# A nanobody against an Allomuricauda monooxygenase family protein

A binder at this site must satisfy two kinds of surface at once. One is a strand edge, offering backbone hydrogen bonds among nonpolar side chains. The other is helical, with greasy patches lying between charged groups that are costly to strip of water unless they find a partner.

The target is an antibiotic biosynthesis monooxygenase family protein from an unclassified Allomuricauda, and the sequence may be just one domain of it. All structures and binding verdicts here come from computation, not measurement.

Target sequence: MYVVIYKFEVTQGQEPQFKKAWAKLTKAFMEHASSLGSRLHTDKNGDFIAYAQWPDEETFVQSKSRLPKYAMELGPQMEALCISISIIHRLNVTMDFLKRG

Starting nanobody: QVQLQESGGGLVQAGGSLRLSCAASGRTISDYNMGWFRQAPGKEREFVAAIMAEGVLMYDADSVKGRFAISRDNAKNTVYLQMNSLKPEDTAVYYCAAMHPNILSSRPRNFRYWGQGTQVTVSS

Here is the predicted structure of the unmutated complex.
Amino acid sequence: MYVVIYKFEVTQGQEPQFKKAWAKLTKAFMEHASSLGSRLHTDKNGDFIAYAQWPDEETFVQSKSRLPKYAMELGPQMEALCISISIIHRLNVTMDFLKRG
Amino acid sequence: QVQLQESGGGLVQAGGSLRLSCAASGRTISDYNMGWFRQAPGKEREFVAAIMAEGVLMYDADSVKGRFAISRDNAKNTVYLQMNSLKPEDTAVYYCAAMHPNILSSRPRNFRYWGQGTQVTVSS
């Protein structure tokens, strides 16, 4: 299981639009690209942090190529609401004690 | 310390196709997110497309969606831009560029290393 951690510095005042854009893109990856889901968080500085889970690195690598045409625009639309977007970590899960329910 | 050299530009008629190549040396492109930009005379440098170190498409510009495709071959240390259905407005110098693999940006200021450029001219 492969995990990518993202940091989003969102343009002041665009946070509601960012959350909507992030949700649309995340749902598209879950529906079309085999994403195992994602969680969006805020940190102490007001930046957004996303935990994105994939079956493996290859699935992550192929993810955008599997999106339908309408969803190809969602990434750029989300970027336009941000001052910056970066990957903080690229991780492999080695032990998993999360409760499922 | 990565050096980038574009090739494959030239003169082509509207509706035609070209494939640009960007050969890297000094360092492997597997450590970089890669992009293509273009600049027409009298205009600002324009983002075309970017691809992550892992081969994931990052972004492409609305003006080229469905016509241009960025790809990379890390074994050959090369990035490509396949350009189809070319229009006169695609006439520009095309630049290959590299940025840190953790930065997801379409903005020129975030790209650290730049090639010399290759001219693409599309005649009507």

Numbering runs sequentially along each chain and follows no antibody scheme. In the starting model, the binder's CDR2 lies mainly against the target's helices, while CDR3 follows the strand carrying target I85 and I87. Each candidate is compared with the baseline, meaning the best design so far.

## N102K

Binder N102, in CDR3, pairs its backbone with target I87, rests against that residue and hydrogen-bonds to target R90. As a result of N102K, predicted affinity decreases. The model cannot place this candidate reliably, but a long, positive lysine beside an arginine is plausibly repelled.

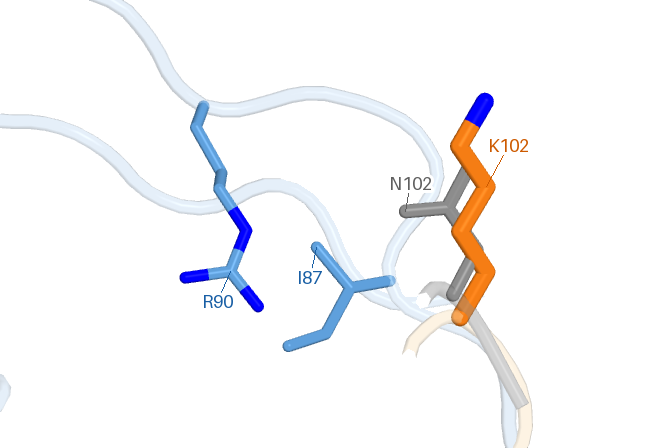
N102K near target I87 and R90, with the old side chain in gray, the new one in orange and target residues in blue. Here and below, any dashes link polar atoms that lie close in one sampled model; the text follows the consensus of the predictions, so the two can differ.

## N102D

The same asparagine, neighbor to target I87 and R90, now becomes aspartate. N102D is evaluated for its effect on binding, and the computed call is neutral. The backbone pairing survives and a salt bridge to R90 forms, but the nonpolar contact with I87 goes. Gain and loss may cancel, and the baseline keeps N102.

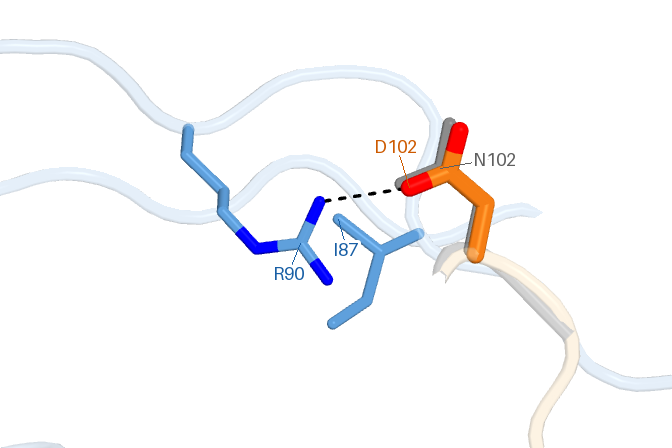
N102D with target I87 and R90.

## G55L

Binder G55, in CDR2, has no consistent contact with the target. When G55L is introduced, the modelled complex is weaker, and its geometry is uncertain. Glycine permits backbone angles that leucine disfavors, so the loop may need it for shape.

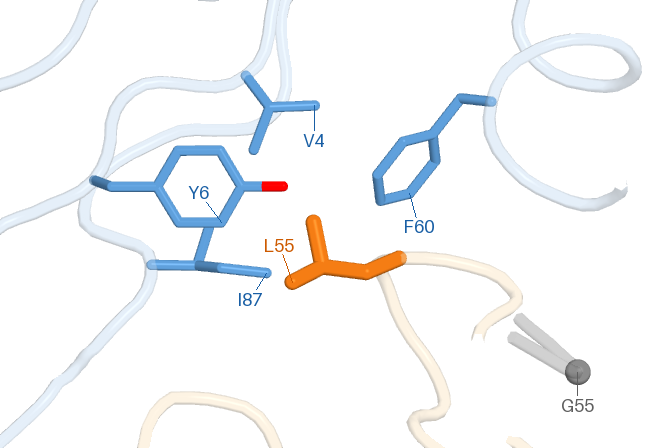
G55L laid onto the earlier design's pose, with target V4, Y6, F60 and I87.

## S105D

Binder S105, in CDR3, only grazes target E79. The S105D variant is predicted to bind less strongly than the baseline. No dependable arrangement emerges, though putting one carboxylate beside another is a likely penalty.

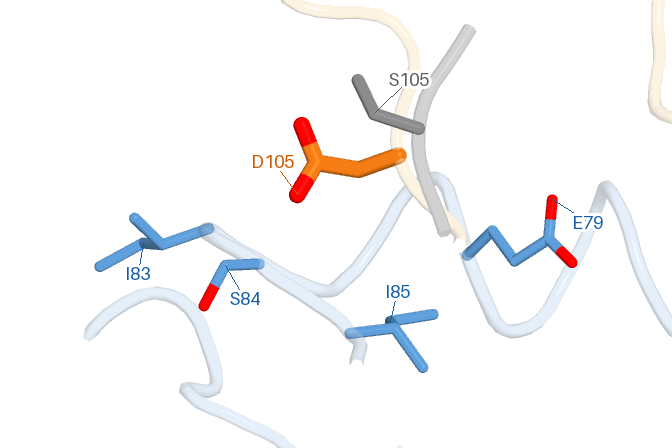
S105D with target E79, I83, S84 and I85.

## M58E

Binder M58, in CDR2, hydrogen-bonds through its backbone to target K64. Once M58E is in the sequence, affinity is expected to be lower. The docking is too uncertain to show any salt bridge with the lysine, and the position may simply suit a nonpolar side chain better.

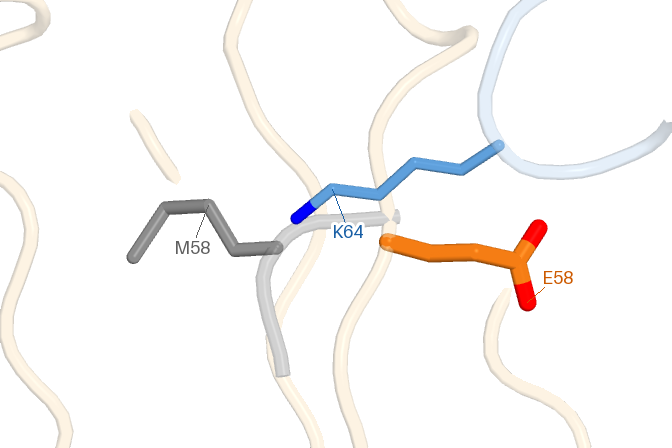
M58E laid onto the earlier design's pose, with target K64.

## L57E

The adjacent binder residue, L57, also uses its backbone to bond with target K64. The L57E change seems to hurt predicted binding, and the model settles on no clear placement. A nearby lysine is apparently not reason enough to add an acid.

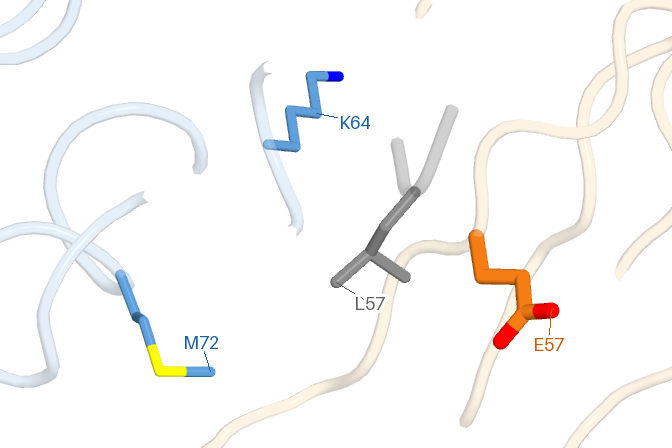
L57E with target K64 and M72.

## L57I

Here binder L57, with its backbone bond to target K64, becomes its isomer. As a result of L57I, computed affinity falls, and the pose is unreliable. Since glutamate and isoleucine both fare worse, leucine's particular shape may support the loop, although the contacts do not show how.

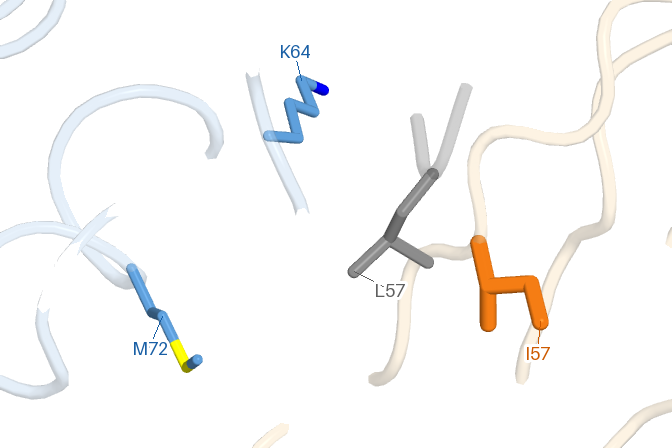
L57I with target K64 and M72.

## R107T

Binder R107, in CDR3, donates hydrogen bonds to the backbone of target C82 and I83. On evaluation, the predicted effect of R107T is unfavorable. The candidate has no trustworthy binding geometry, and threonine is probably too short to reach those carbonyls.

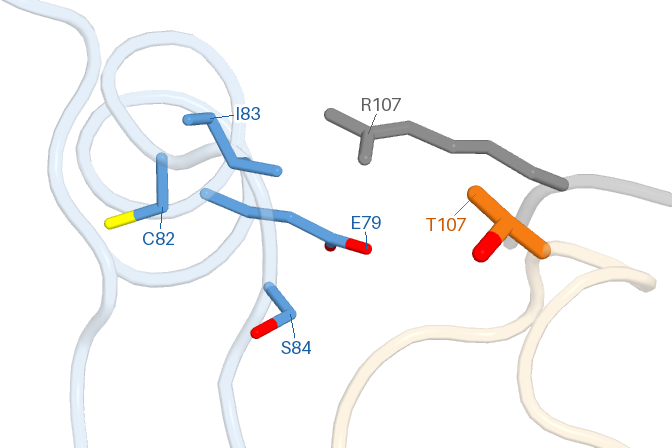
R107T with target E79, C82, I83 and S84.

## R107V

Valine now replaces the same arginine that bonds to target C82 and I83. With R107V introduced, the complex is predicted to be weaker, again without a settled pose. Polar or nonpolar, a short side chain seems unable to stand in for arginine's reach and hydrogen-bond donors.

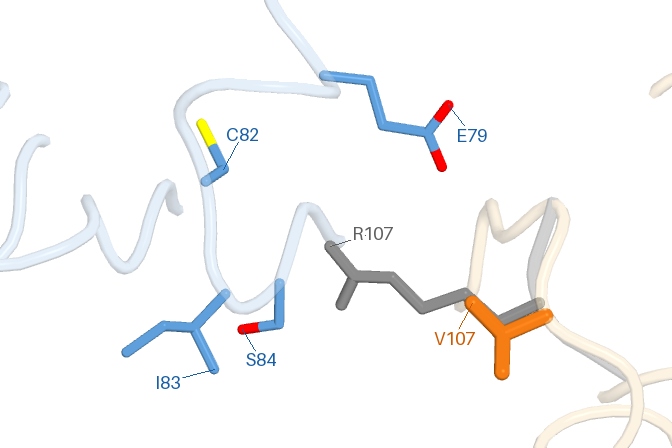
R107V laid onto the earlier design's pose, with target E79, C82, I83 and S84.

## Y59W

Binder Y59, in CDR2, lays its ring against target E79. In the prediction, the Y59W variant binds far more strongly than the baseline. Tryptophan keeps that contact and extends over target G75 and P76. Glycine leaves the helix surface exposed and proline offers a nonpolar ring, so the broader indole probably finds a good shelf to cover. Y59W enters the baseline.

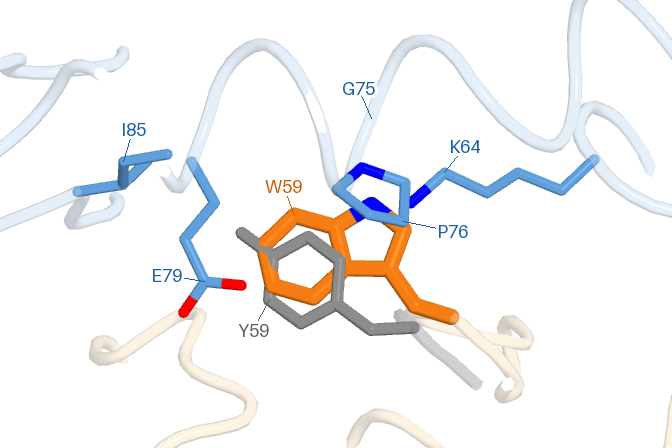
Y59W with target K64, G75, P76, E79 and I85.

## R109L

Binder R109, in CDR3, makes only glancing contact with target I83. Once R109L is present, modelled affinity is much lower, and the binder's position becomes uncertain. So light a contact does not explain the loss. The arginine may help organize CDR3 itself.

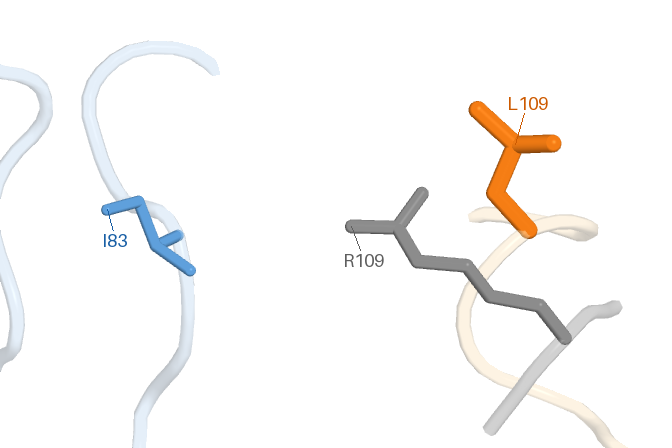
R109L with target I83.

## S106G

Binder S106, in CDR3, hydrogen-bonds to target E79 through both backbone and side chain. The S106G change is predicted to hurt badly, and it yields no reliable model of the complex. Glycine removes the hydroxyl and adds flexibility, both of which could loosen the hold on the glutamate.

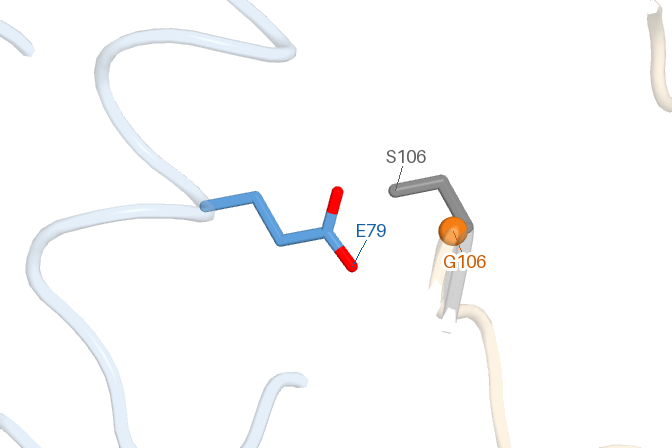
S106G laid onto the earlier design's pose, with target E79.

## M58L

Binder M58 still offers its backbone to target K64. As a result of M58L, predicted affinity increases. The same hydrogen bond remains, so the contacts do not account for the gain. Leucine is similarly nonpolar but less flexible, and may steady CDR2. The baseline now carries M58L/Y59W.

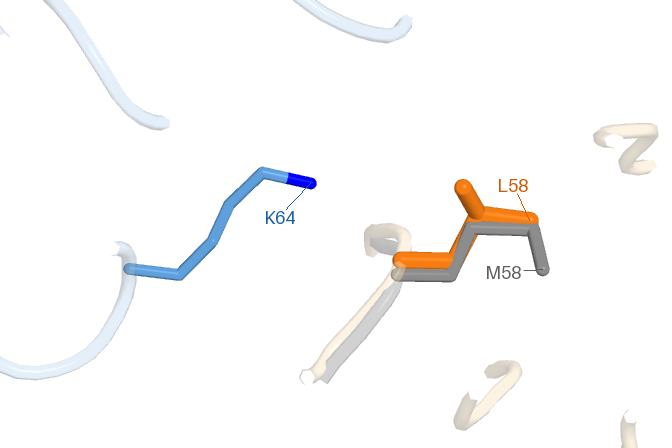
M58L with target K64.

## V56G

In this baseline, binder V56 in CDR2 rests on target F60 and V61. V56G is assessed next, and the computed call is favorable.

Glycine itself only brushes V61, but the surrounding interface adjusts. Binder M52 gains contact with target V61, and binder W59 with target K64, while binder E54 comes near the like-charged target E57. Binder L58 loses its backbone bond to K64, and the nonpolar contacts of binder E54 with target R90 and binder N102 with target I87 disappear. A smaller, more flexible residue may let its neighbors settle against the helix, outweighing those losses. The baseline becomes V56G/M58L/Y59W.

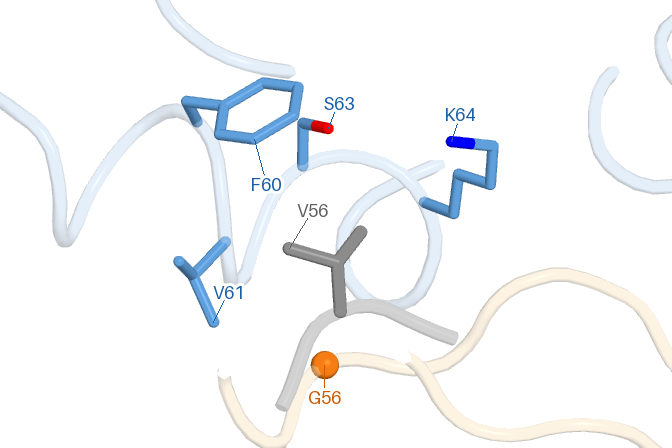
V56G with target F60, V61, S63 and K64.

## S105R

Binder S105 by now forms a hydrogen bond with target E79. When S105R is introduced, the modelled complex is far weaker.

The arginine lies against E79 and bonds to its backbone, but binder S106 and R107 lose their hydrogen bonds to that residue. Gains elsewhere do not compensate: binder L58 bonds to target K64 again, binder W59 meets target M72, and binder L104 meets target S86. Arginine's bulk probably disrupts the network around E79. Taken with S105D, this suggests a position suited to a small, neutral residue.

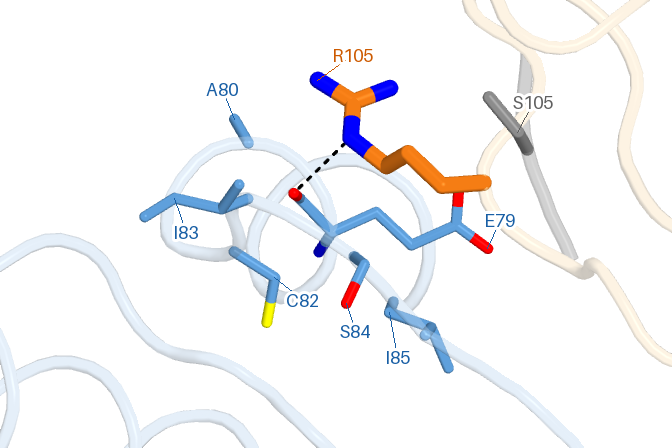
S105R with target E79, A80, C82, I83, S84 and I85.

## S106R

Binder S106 holds target E79 with its backbone and hydroxyl. It seems from the model that the S106R variant binds less strongly than the baseline. Arginine forms a salt bridge with E79, leans on target P76 and bonds to that proline's backbone. However, the serine's hydrogen bonds are gone, as is the one from binder S105 to E79. As with S106G, losing a short, well-placed hydroxyl is the likely cost.

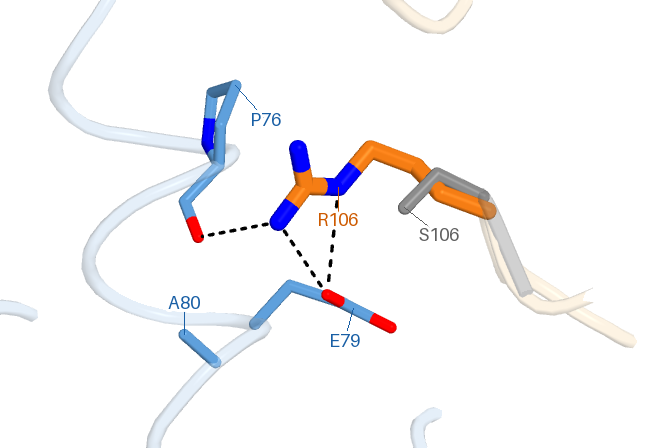
S106R with target P76, E79 and A80.

## N102E

Binder N102 retains its backbone pairing with target I87 and its hydrogen bond to target R90. With N102E in the sequence, expected affinity is lower. The pairing persists, but the bond to R90 is lost and no salt bridge replaces it. Binder W59 gains target I85, while binder M52 loses target V61. Aspartate was tolerated on an earlier baseline, whereas the longer lysine and glutamate both lose ground, so length probably matters here.

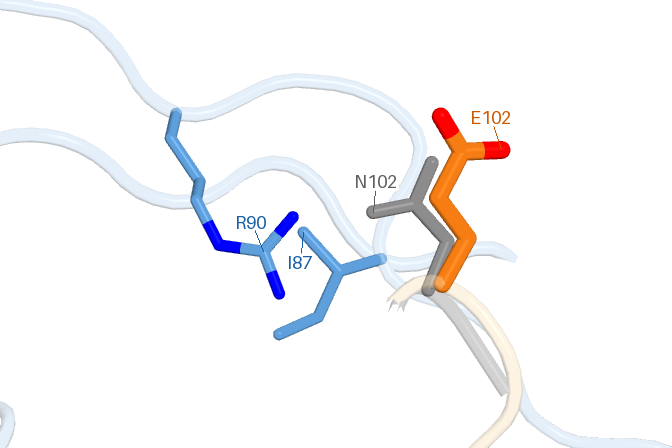
N102E with target I87 and R90.

## L58F

Binder L58 now has only marginal contact with target K64. The L58F change seems to hurt greatly in the prediction.

The ring meets target S65, and the binder shifts. Binder L57 comes to rest on target F60 and V61, while binder M52 and E54 lose V61. E54 also leaves target E57 and gains a backbone bond to target R90. Phenylalanine may be too bulky for the earlier arrangement. Across all its variants, position 58 appears to prefer a medium-sized aliphatic side chain.

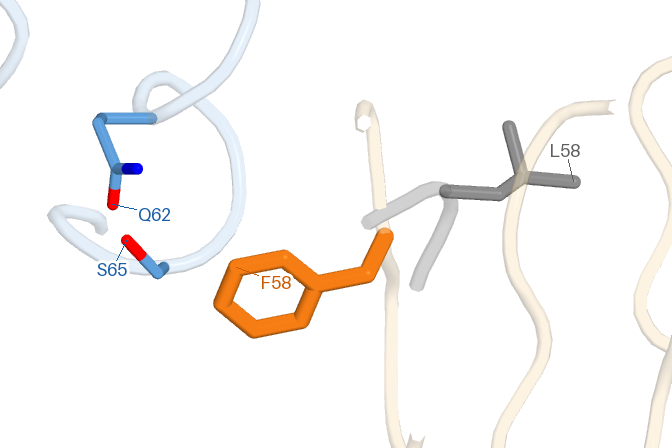
L58F with target Q62 and S65, showing the old binder laid onto the new pose.

## W59R

Binder W59 spans target K64, G75, P76 and E79. As a result of W59R, computed affinity drops sharply. Arginine keeps contact with P76 and forms a salt bridge with E79, but no longer covers K64 or G75. The comparison of tyrosine, tryptophan and arginine suggests that broad aromatic coverage is worth more here than charge pairing.

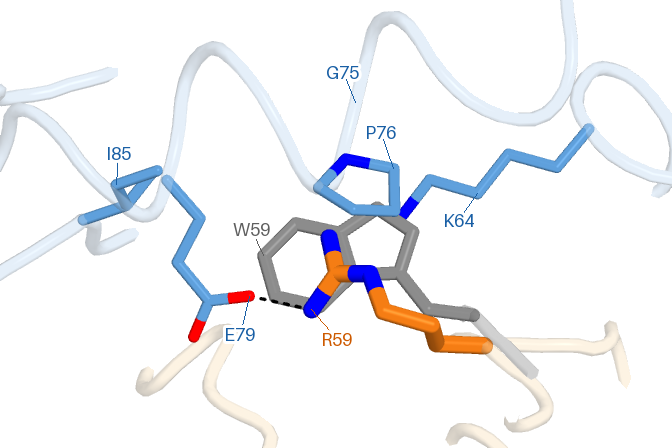
W59R with target K64, G75, P76, E79 and I85.

## The resulting design

The best design overall is V56G/M58L/Y59W, with all its mutations in CDR2. It is predicted to bind far more strongly than the starting nanobody, and its interface is modelled with confidence.

Final sequence: QVQLQESGGGLVQAGGSLRLSCAASGRTISDYNMGWFRQAPGKEREFVAAIMAEGGLLWDADSVKGRFAISRDNAKNTVYLQMNSLKPEDTAVYYCAAMHPNILSSRPRNFRYWGQGTQVTVSS

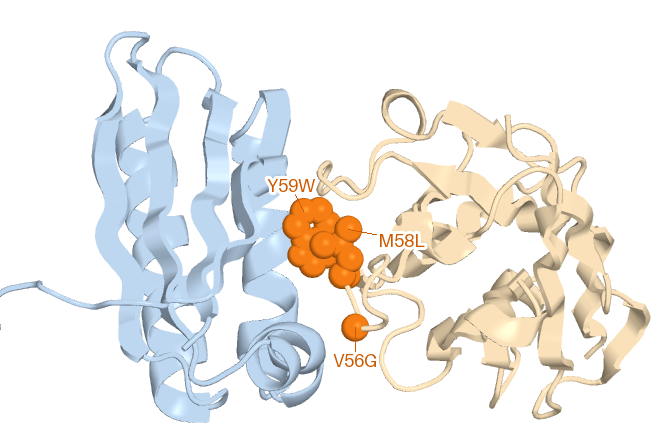
The whole final complex, with the target in pale blue, the binder in pale orange and the side chains that differ from the start as orange spheres.

## What this target wants from a binder

On the helical surface, the predictions favor a broad aromatic at binder position 59, where tryptophan covers target K64, G75, P76 and E79. Around it they favor glycine at 55 and 56 and leucine at 57 and 58, perhaps more for loop shape than for direct contact.

Toward the strand and target E79, they favor the original CDR3. Binder position 102 suits a short asparagine or aspartate facing target R90. Small hydroxyl side chains at 105 and 106 hold E79, and a long arginine at 107 reaches the backbone of target E79, C82 and I83. Binder R109 is worth keeping despite its light contact.

Other modelled contacts were never tested by mutation. Binder L104 pairs its backbone with target I85 and nestles among Y6, I85 and I87. Binder M52 covers target F60 and V61, and binder E54 and P101 engage target R90. In the framework, binder K65 touches target M72, and binder D62 lies near the like-charged target E73.

The predictions argue against added bulk at binder positions 55, 58, 105 and 106, short replacements at 107, and charges introduced merely because an opposite charge is nearby. No candidate that gains a salt bridge improves on its baseline, so at this site the models favor close fit and intact hydrogen bonds over extra charge.